# Swapping residues in a minibinder against a CesT family chaperone

The starting design is a 66-residue minibinder with a long helix and four strands, modelled against a CesT family type III secretion system chaperone from Noviherbaspirillum.

Target: MSRQFKQLIEDFCRLVNMHDAQHLIHSGPFAVDGVVFTITRDWLASPETLLLQGDCGLPQQDPAAVYAALLQRNYTGFQHDGPQFGVSPATGGIVYMERMKVAGASAASLAGTLAFVAEHARHWRCALPMPPRPLPRMEMCCLQIA

Starting design: SRSEDAYREFVALAYLILATARSILRENDSPDTPRYVIRRDRTPTSTTYHVYDKRSGNTYIFIELR

Backbone model:
């Protein structure tokens, strides 16, 4: 059992005031800005690696065009060891998938990756050509809690 | 499977938070007792919601990053 992975998750939970680090350590799902993530460690990888998966949601419109665009991103991303996209067999949602070395990650860098995925999820569901600038909290959703 | 069904419900709930946060709050105001117990934990850069579902016994974790 890697102490670096557990420490990373505990540090992240401390950063965001999450009170159940064991949930994440055991790959329990959690949501960030409407995207459902899991973090899974690869017990056998050397150096130690985690898999970050983010379910971005169903294609917004014209699924064939969205899938084609994401397959093109996979093609380019593979050549640069970039993240990959798939379709969840459980939900049908578009899934962002990234492997990262535990030793190179921190609570802040993990939070930054989660924020990046959450802010780009709408783009990937719609095959938008350019991700927008970061928006204030809840403006990416048409509904707000007063 | 039951774990697969729970995951699907959680994903659907996460989408609803983006689209219809009032629906979740309205369900929590059910006639006898609230179904969900919600705790909000804030930092300068995030808000984390711990949502306990009394019906299923599950806790769902939602984070809003700033």
């Amino acid at each position: 059992m890697s102490r670096q992975f557990k420490q990373l998750i505990e540090d992240f939970c401390r950063l965001v005031n999450m009170h159940d680090a064991q949930h994440l350590i055991h790959s329990g799902p959690f949501a960030v800005d409407g995207v459902v993530f899991t973090i899974t460690r690869d017990w056998l990888a050397s150096p130690e690696t985690l898999l970050l998966q983010g379910d971005c949601g169903l294609p917004q419109q014209d699924p064939a065009a969205v899938y084609a665009a994401l397959l093109q991103r996979n093609y380019t991303g593979f050549q640069h060891d970039g993240p990959q996209f798939g379709v969840s067999p459980a939900t049908g949602g578009i899934v962002y998938m990234e492997r990262m070395k535990v030793a190179g990650a921190s609570a802040a860098s993990l939070a930054g990756t989660l924020a990046f995925v959450a802010e780009h999820a709408r783009h990937w569901r719609c095959a938008l050509p350019m991700p927008p600038r970061p928006l204030p909290r809840m403006e990416m959703c048409c509904l707000q809690i007063a | 499977s039951r774990s697969e069904d729970a995951y699907r419900e959680f994903v659907a709930l996460a989408y609803l938070i983006l689209a219809t946060a009032r629906s979740i709050l309205r369900e929590n105001d059910s006639p006898d007792t609230p179904r969900y117990v919600i705790r909000r934990d804030r930092t300068p850069t995030s808000t984390t919601y711990h949502v306990y579902d009394k019906r299923s016994g599950n806790t769902y974790i939602f984070i809003e990053l700033r």

The binder's fourth strand pairs with a target strand through backbone hydrogen bonds to target A31 and D33. Its helix lies across target P29, V36 and T91, while its second and third strands meet target V16 to H19.

All structures here are computed, so every effect on binding is a prediction, not a measurement. Each candidate is built on, and compared with, the working design, the best so far. Residues belong to the binder unless labelled as the target's.

## L65N

L65N ranks far lower. L65, on the fourth strand, rests against target V32, L114 and A115, and its backbone bonds to target D33. The asparagine variant has no reliable pose, plausibly because a polar amide suits this hydrophobic patch poorly.

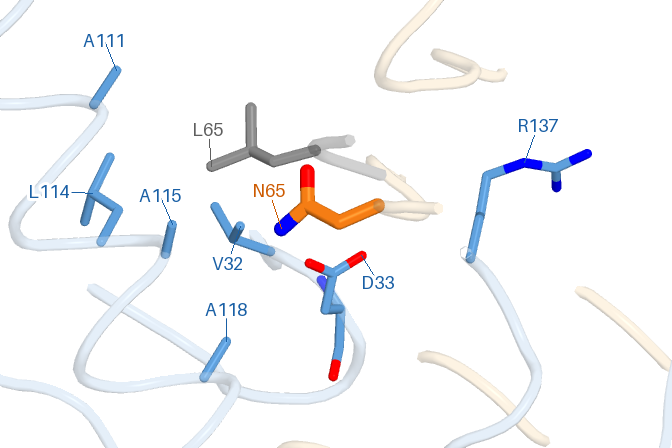
L65N overlaid on the earlier pose near target V32, L114 and A115, with the old side chain gray, the new one orange and target residues blue. Each close-up shows one of several predicted models, with close polar atoms joined by dashes; the text goes by what most predictions agree on, which may be fewer bonds.

## P31V

With P31V, predicted affinity increases greatly. Neither residue at this first-strand position makes steady target contact, though Y7 gains a hydrogen bond to target D55. Valine suits strands better than proline, so the benefit may come through the binder's own fold. This becomes the working design.

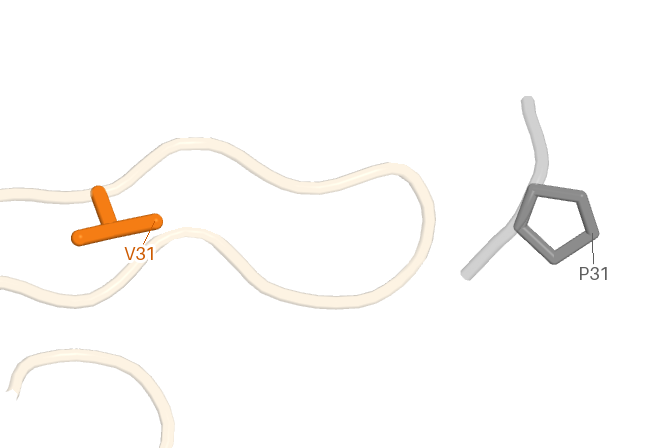
P31V, with the old binder overlaid on the new pose and no target residue close enough to draw.

## V11R + I63M

V11R + I63M is predicted to bind much worse. Helix residue V11 touches target V36, D55 and T91; I63, on the fourth strand, nestles among target F12, V16, M18, F30 and V32. No dependable pose remains. Either a long, charged arginine or a flexible methionine could spoil the fit.

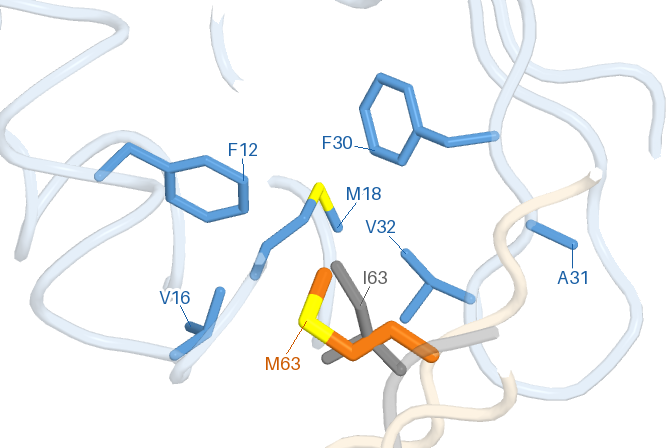
I63M with target F12, V16, M18, F30 and V32.

## F10Y + F62H

The modelled interface deteriorates with F10Y + F62H. On the helix, Y10 keeps phenylalanine's contacts with target P29, F30, A31 and V36 and adds a hydrogen bond to that A31's backbone. On the fourth strand, H62 still touches target A31 and bonds to the target G34 backbone, while Y7 loses its bond to target D55. The new bonds may not repay the cost of burying polar groups.

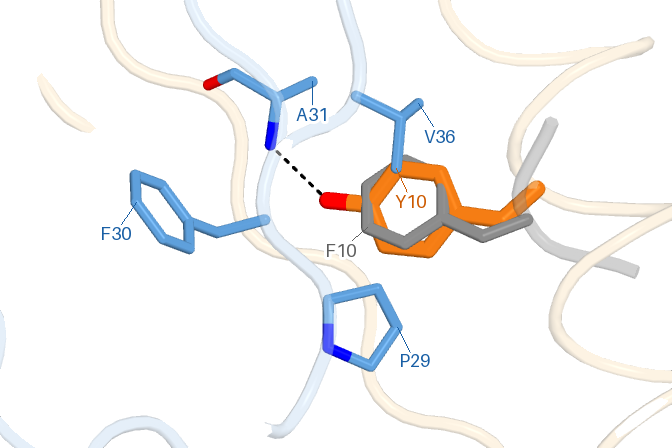
F10Y beside target P29, F30, A31 and V36.

## S46K

S46K ranks much lower. The small third-strand serine sits against target V16, and with lysine the binder cannot be placed confidently. There may be too little room here for a long, charged side chain.

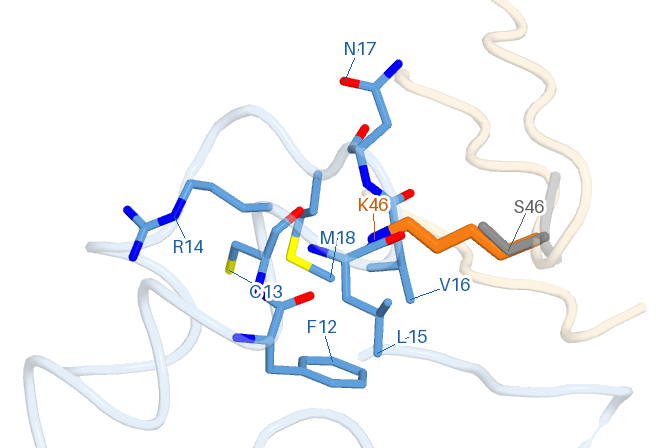
S46K overlaid on the earlier pose near target L15, V16 and N17.

## F62Y

Predicted affinity decreases sharply with F62Y. Tyrosine keeps the contact with target A31, reaches target G34 and bonds to its backbone. These contacts do not explain the drop, but histidine made a bond there too, and neither candidate benefits overall.

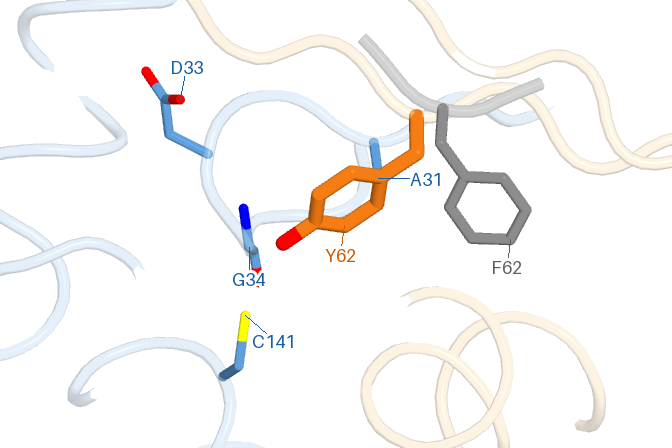
F62Y near target A31, D33 and G34.

## F10Y + E64L

F10Y + E64L is predicted to bind far worse. Y10 retains target P29, F30 and V36 but loses target A31, this time without a hydrogen bond. Position 64, on the fourth strand, only grazes target D33 as either residue. Tyrosine is the suspect, having featured in an earlier decline, but neither swap is isolated.

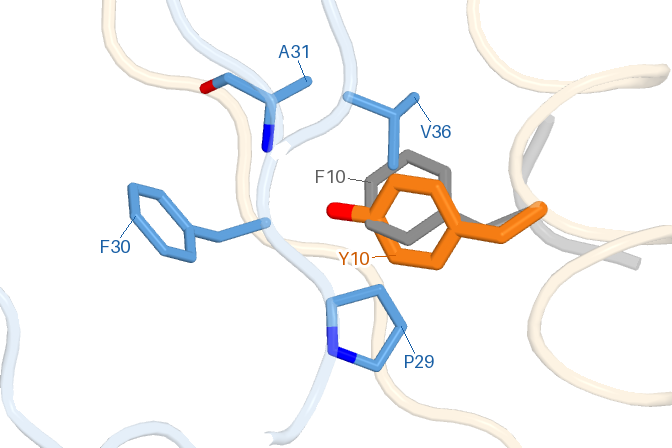
F10Y with target P29, F30, A31 and V36.

## Y7E + I63W

With Y7E + I63W, the modelled interface deteriorates severely. Helix residue Y7 lies on target V36, T38 and T91 and bonds to target D55, which could repel a glutamate. Tryptophan may also overfill the hydrophobic site of I63. No reliable pose emerges to distinguish these explanations.

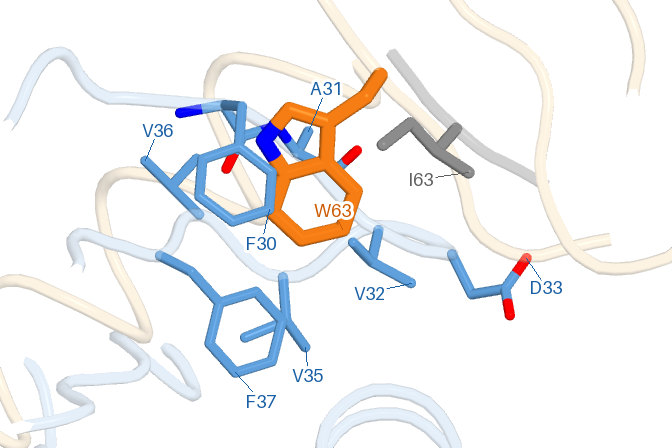
I63W overlaid on the earlier pose near target F30, A31 and V32.

## L65Y

L65Y ranks far below the working design. Leucine's contacts with target V32 and A115 give way to an uncertain pose. Since both asparagine and tyrosine fare poorly, the patch seems to prefer a nonpolar side chain of moderate size.

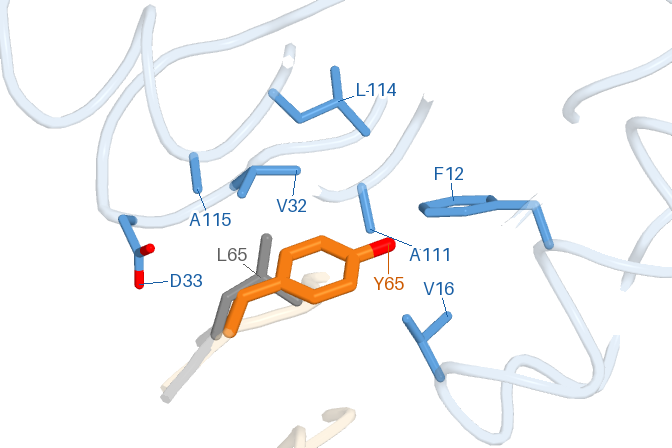
L65Y overlaid on the earlier pose near target V32, L114 and A115.

## D41E + L65V

Predicted affinity decreases steeply for D41E + L65V, which yields no trustworthy pose. Glutamate lengthens a second-strand side chain that touches target N17. Valine stays nonpolar but may fall short of target V32 and A115. Either swap could be responsible.

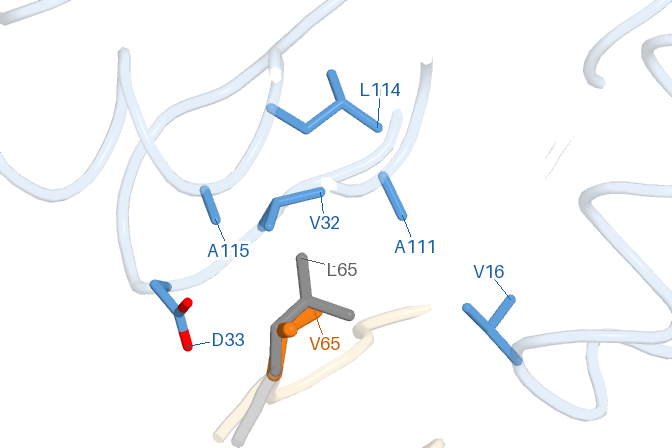
L65V overlaid on the earlier pose near target V32, L114 and A115.

## T48V

T48V leaves the ranking about the same. This third-strand position trades a hydrogen bond to the target V16 backbone for nonpolar contact with target V16 and M18. S46 takes up the backbone bond, while I63 loses touch with both target residues. Gains and losses appear to cancel, and the swap is not kept.

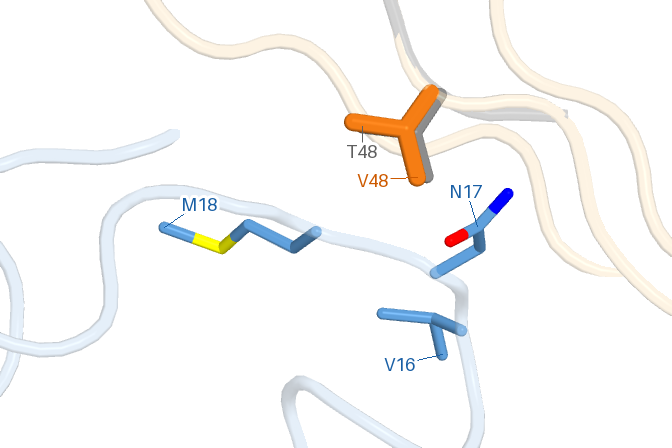
T48V beside target V16, N17 and M18.

## T43S + E64L

The modelled interface improves with T43S + E64L. On the second strand, T43 brushes target L15, V16 and N17, whereas serine brushes only the last. L64, like glutamate, scarcely reaches target D33. Such faint contacts neither explain the gain nor credit one swap, though E64L is evidently tolerable here. Both enter the working design.

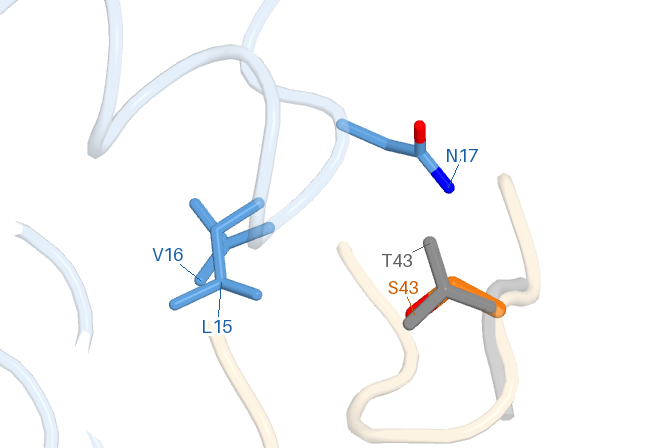
T43S near target L15, V16 and N17.

## R39Y + I63Y

R39Y + I63Y is predicted to bind much worse and has no dependable pose. The pair removes a second-strand arginine that bonds to target H19 and puts a bulky, polar-tipped ring where I63 meets target F12, F30 and V32. Crowding is plausible, but the effects cannot be separated.

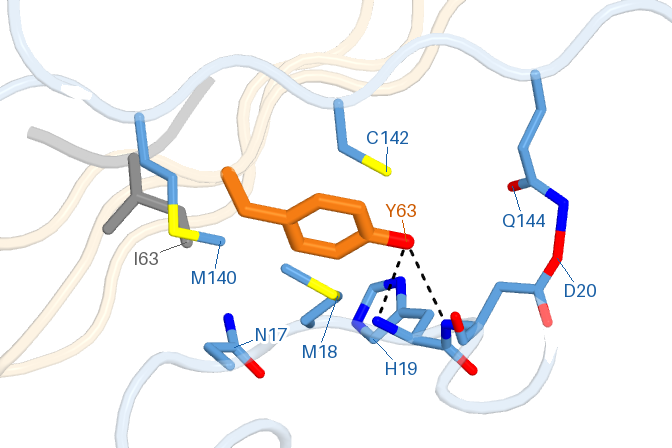
I63Y with target N17, M18, H19 and D20.

## S3R

Predicted affinity is essentially unchanged by S3R. Near the start of the helix, neither serine nor arginine holds a steady contact with the target. The working design keeps serine.

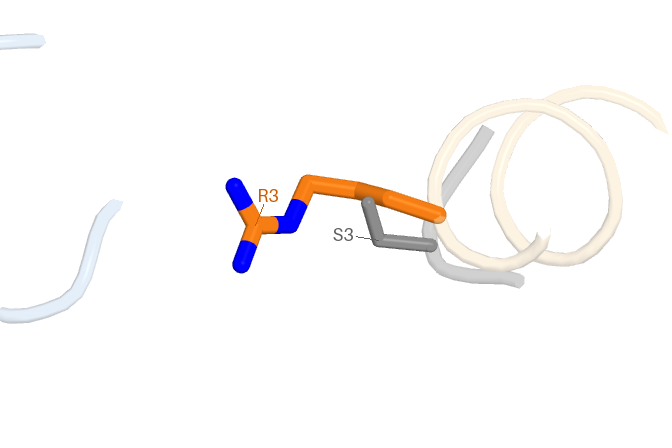
S3R, with no target residue near enough to draw.

## F10H

F10H ranks far lower. Phenylalanine covers target P29, F30, A31 and V36, and the histidine variant finds no convincing pose. A smaller, more polar ring probably matches this nonpolar surface badly.

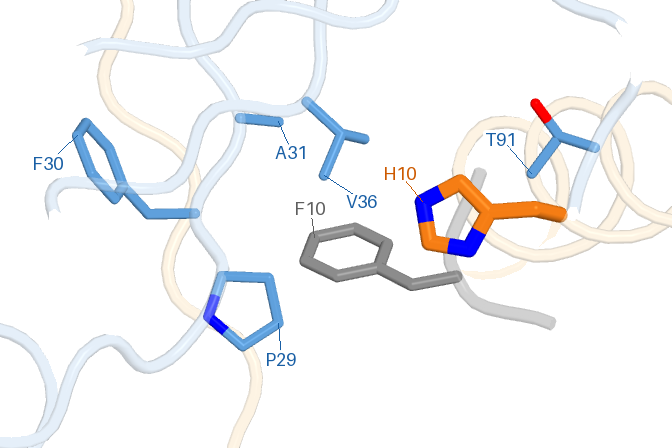
F10H overlaid on the earlier pose near target P29, F30, A31 and V36.

## S3R + T48V

Together, S3R + T48V is predicted to bind better. R3 now bonds to the backbone of target H26 and S27. V48 again exchanges threonine's backbone bond for contact with target V16 and M18, and S46 again takes over that bond. H50 leaves target M18 and bonds to target D20, D41 shifts from target N17 to H19, and R8 loses target T91.

Each swap alone was neutral, so they may cooperate, although T48V was tried before T43S + E64L arrived. Both join the working design.

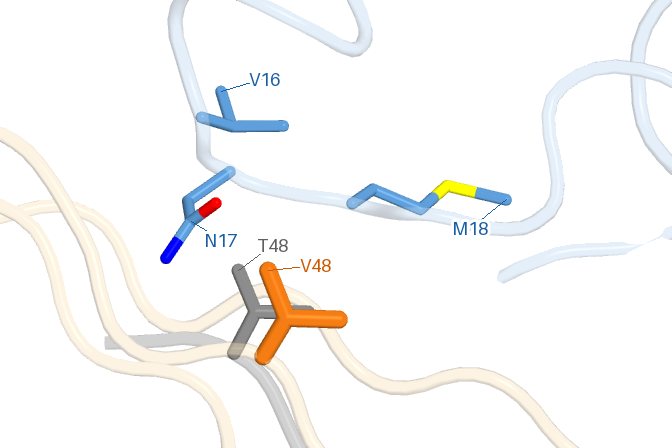
T48V with target V16, N17 and M18.

## F10H + I24H

Predicted affinity decreases with F10H + I24H. H10 keeps target P29 and V36 but loses target F30 and A31, while helix position 24 makes no steady contact either way. Y7 regains its bond to target D55 but leaves target P29, and backbone bonds from R3 to target S27 and T45 to target L15 disappear. The reduced coverage fits the earlier F10H result, though I24H may contribute.

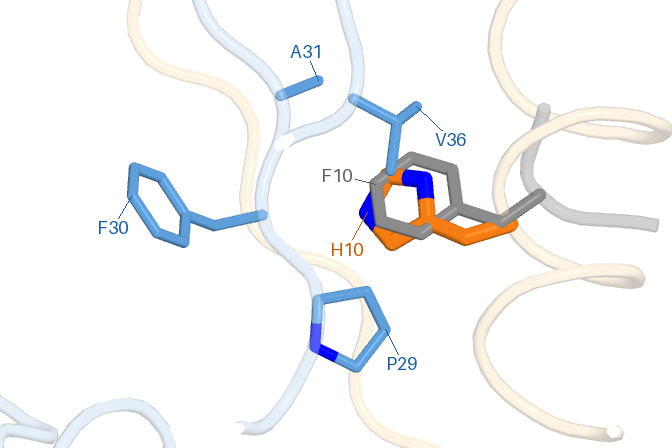
F10H beside target P29, F30, A31 and V36.

## R8V

R8V ranks about level with the working design. Valine touches target A90 from the helix as arginine does, suggesting that the charge matters little. D41 loses contact with target H19, and H50 no longer rests against target D20. The swap is not kept.

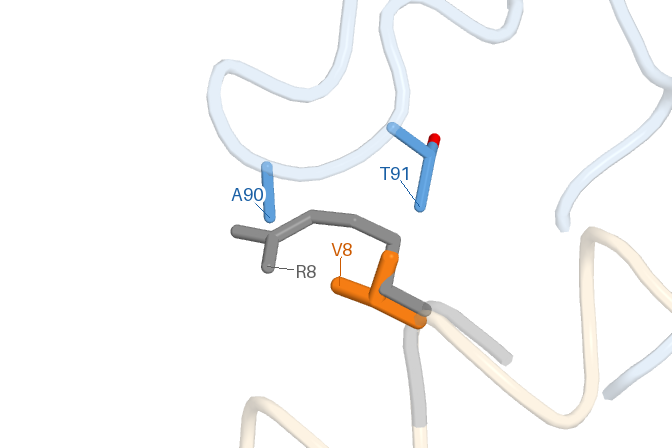
R8V near target A90 and T91.

## The resulting design

The best design carries S3R + P31V + T43S + T48V + E64L. It ranks far above the start and has a confidently predicted interface.

Final design: SRREDAYREFVALAYLILATARSILRENDSVDTPRYVIRRDRSPTSTVYHVYDKRSGNTYIFILLR

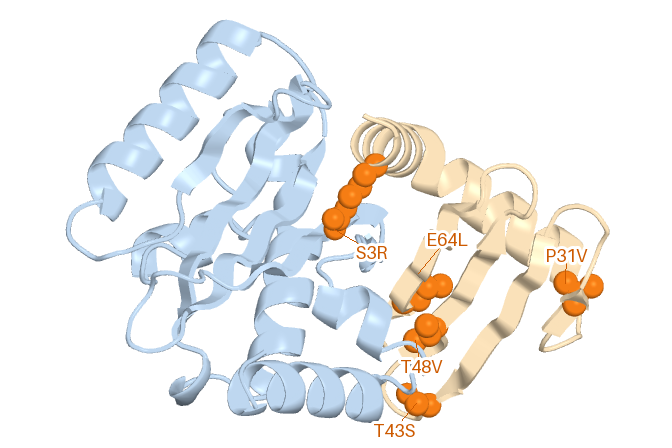
The whole complex, with the target pale blue, the binder pale orange and side chains that differ from the start as orange spheres.

## What this target wants from a binder

The predictions favor a strand paired with target A31 and D33 and lined with nonpolar side chains: I61 against target M18, H23 and F30, F62 over target A31, I63 among target F12, V16, F30 and V32, and L65 against target V32 and A115. Leucine outperforms asparagine and tyrosine at 65. Every replacement of I63 ranks far lower, though always alongside another swap.

On the helix, they favor a nonpolar aromatic ring at 10, with Y7 and V11 covering target V36 and T91; those two were also changed only in pairs. Around target V16, a small S46 supplies a backbone bond and V48 supplies nonpolar contact, a swap that helps only alongside R3, which reaches the target H26 and S27 backbone. Away from the interface, strand-friendly valine is preferred to proline at 31.

The models argue against polar rings at 10 and 62, even when they add hydrogen bonds, against lysine at 46, and against polar or oversized residues in the hydrophobic patch around target V32.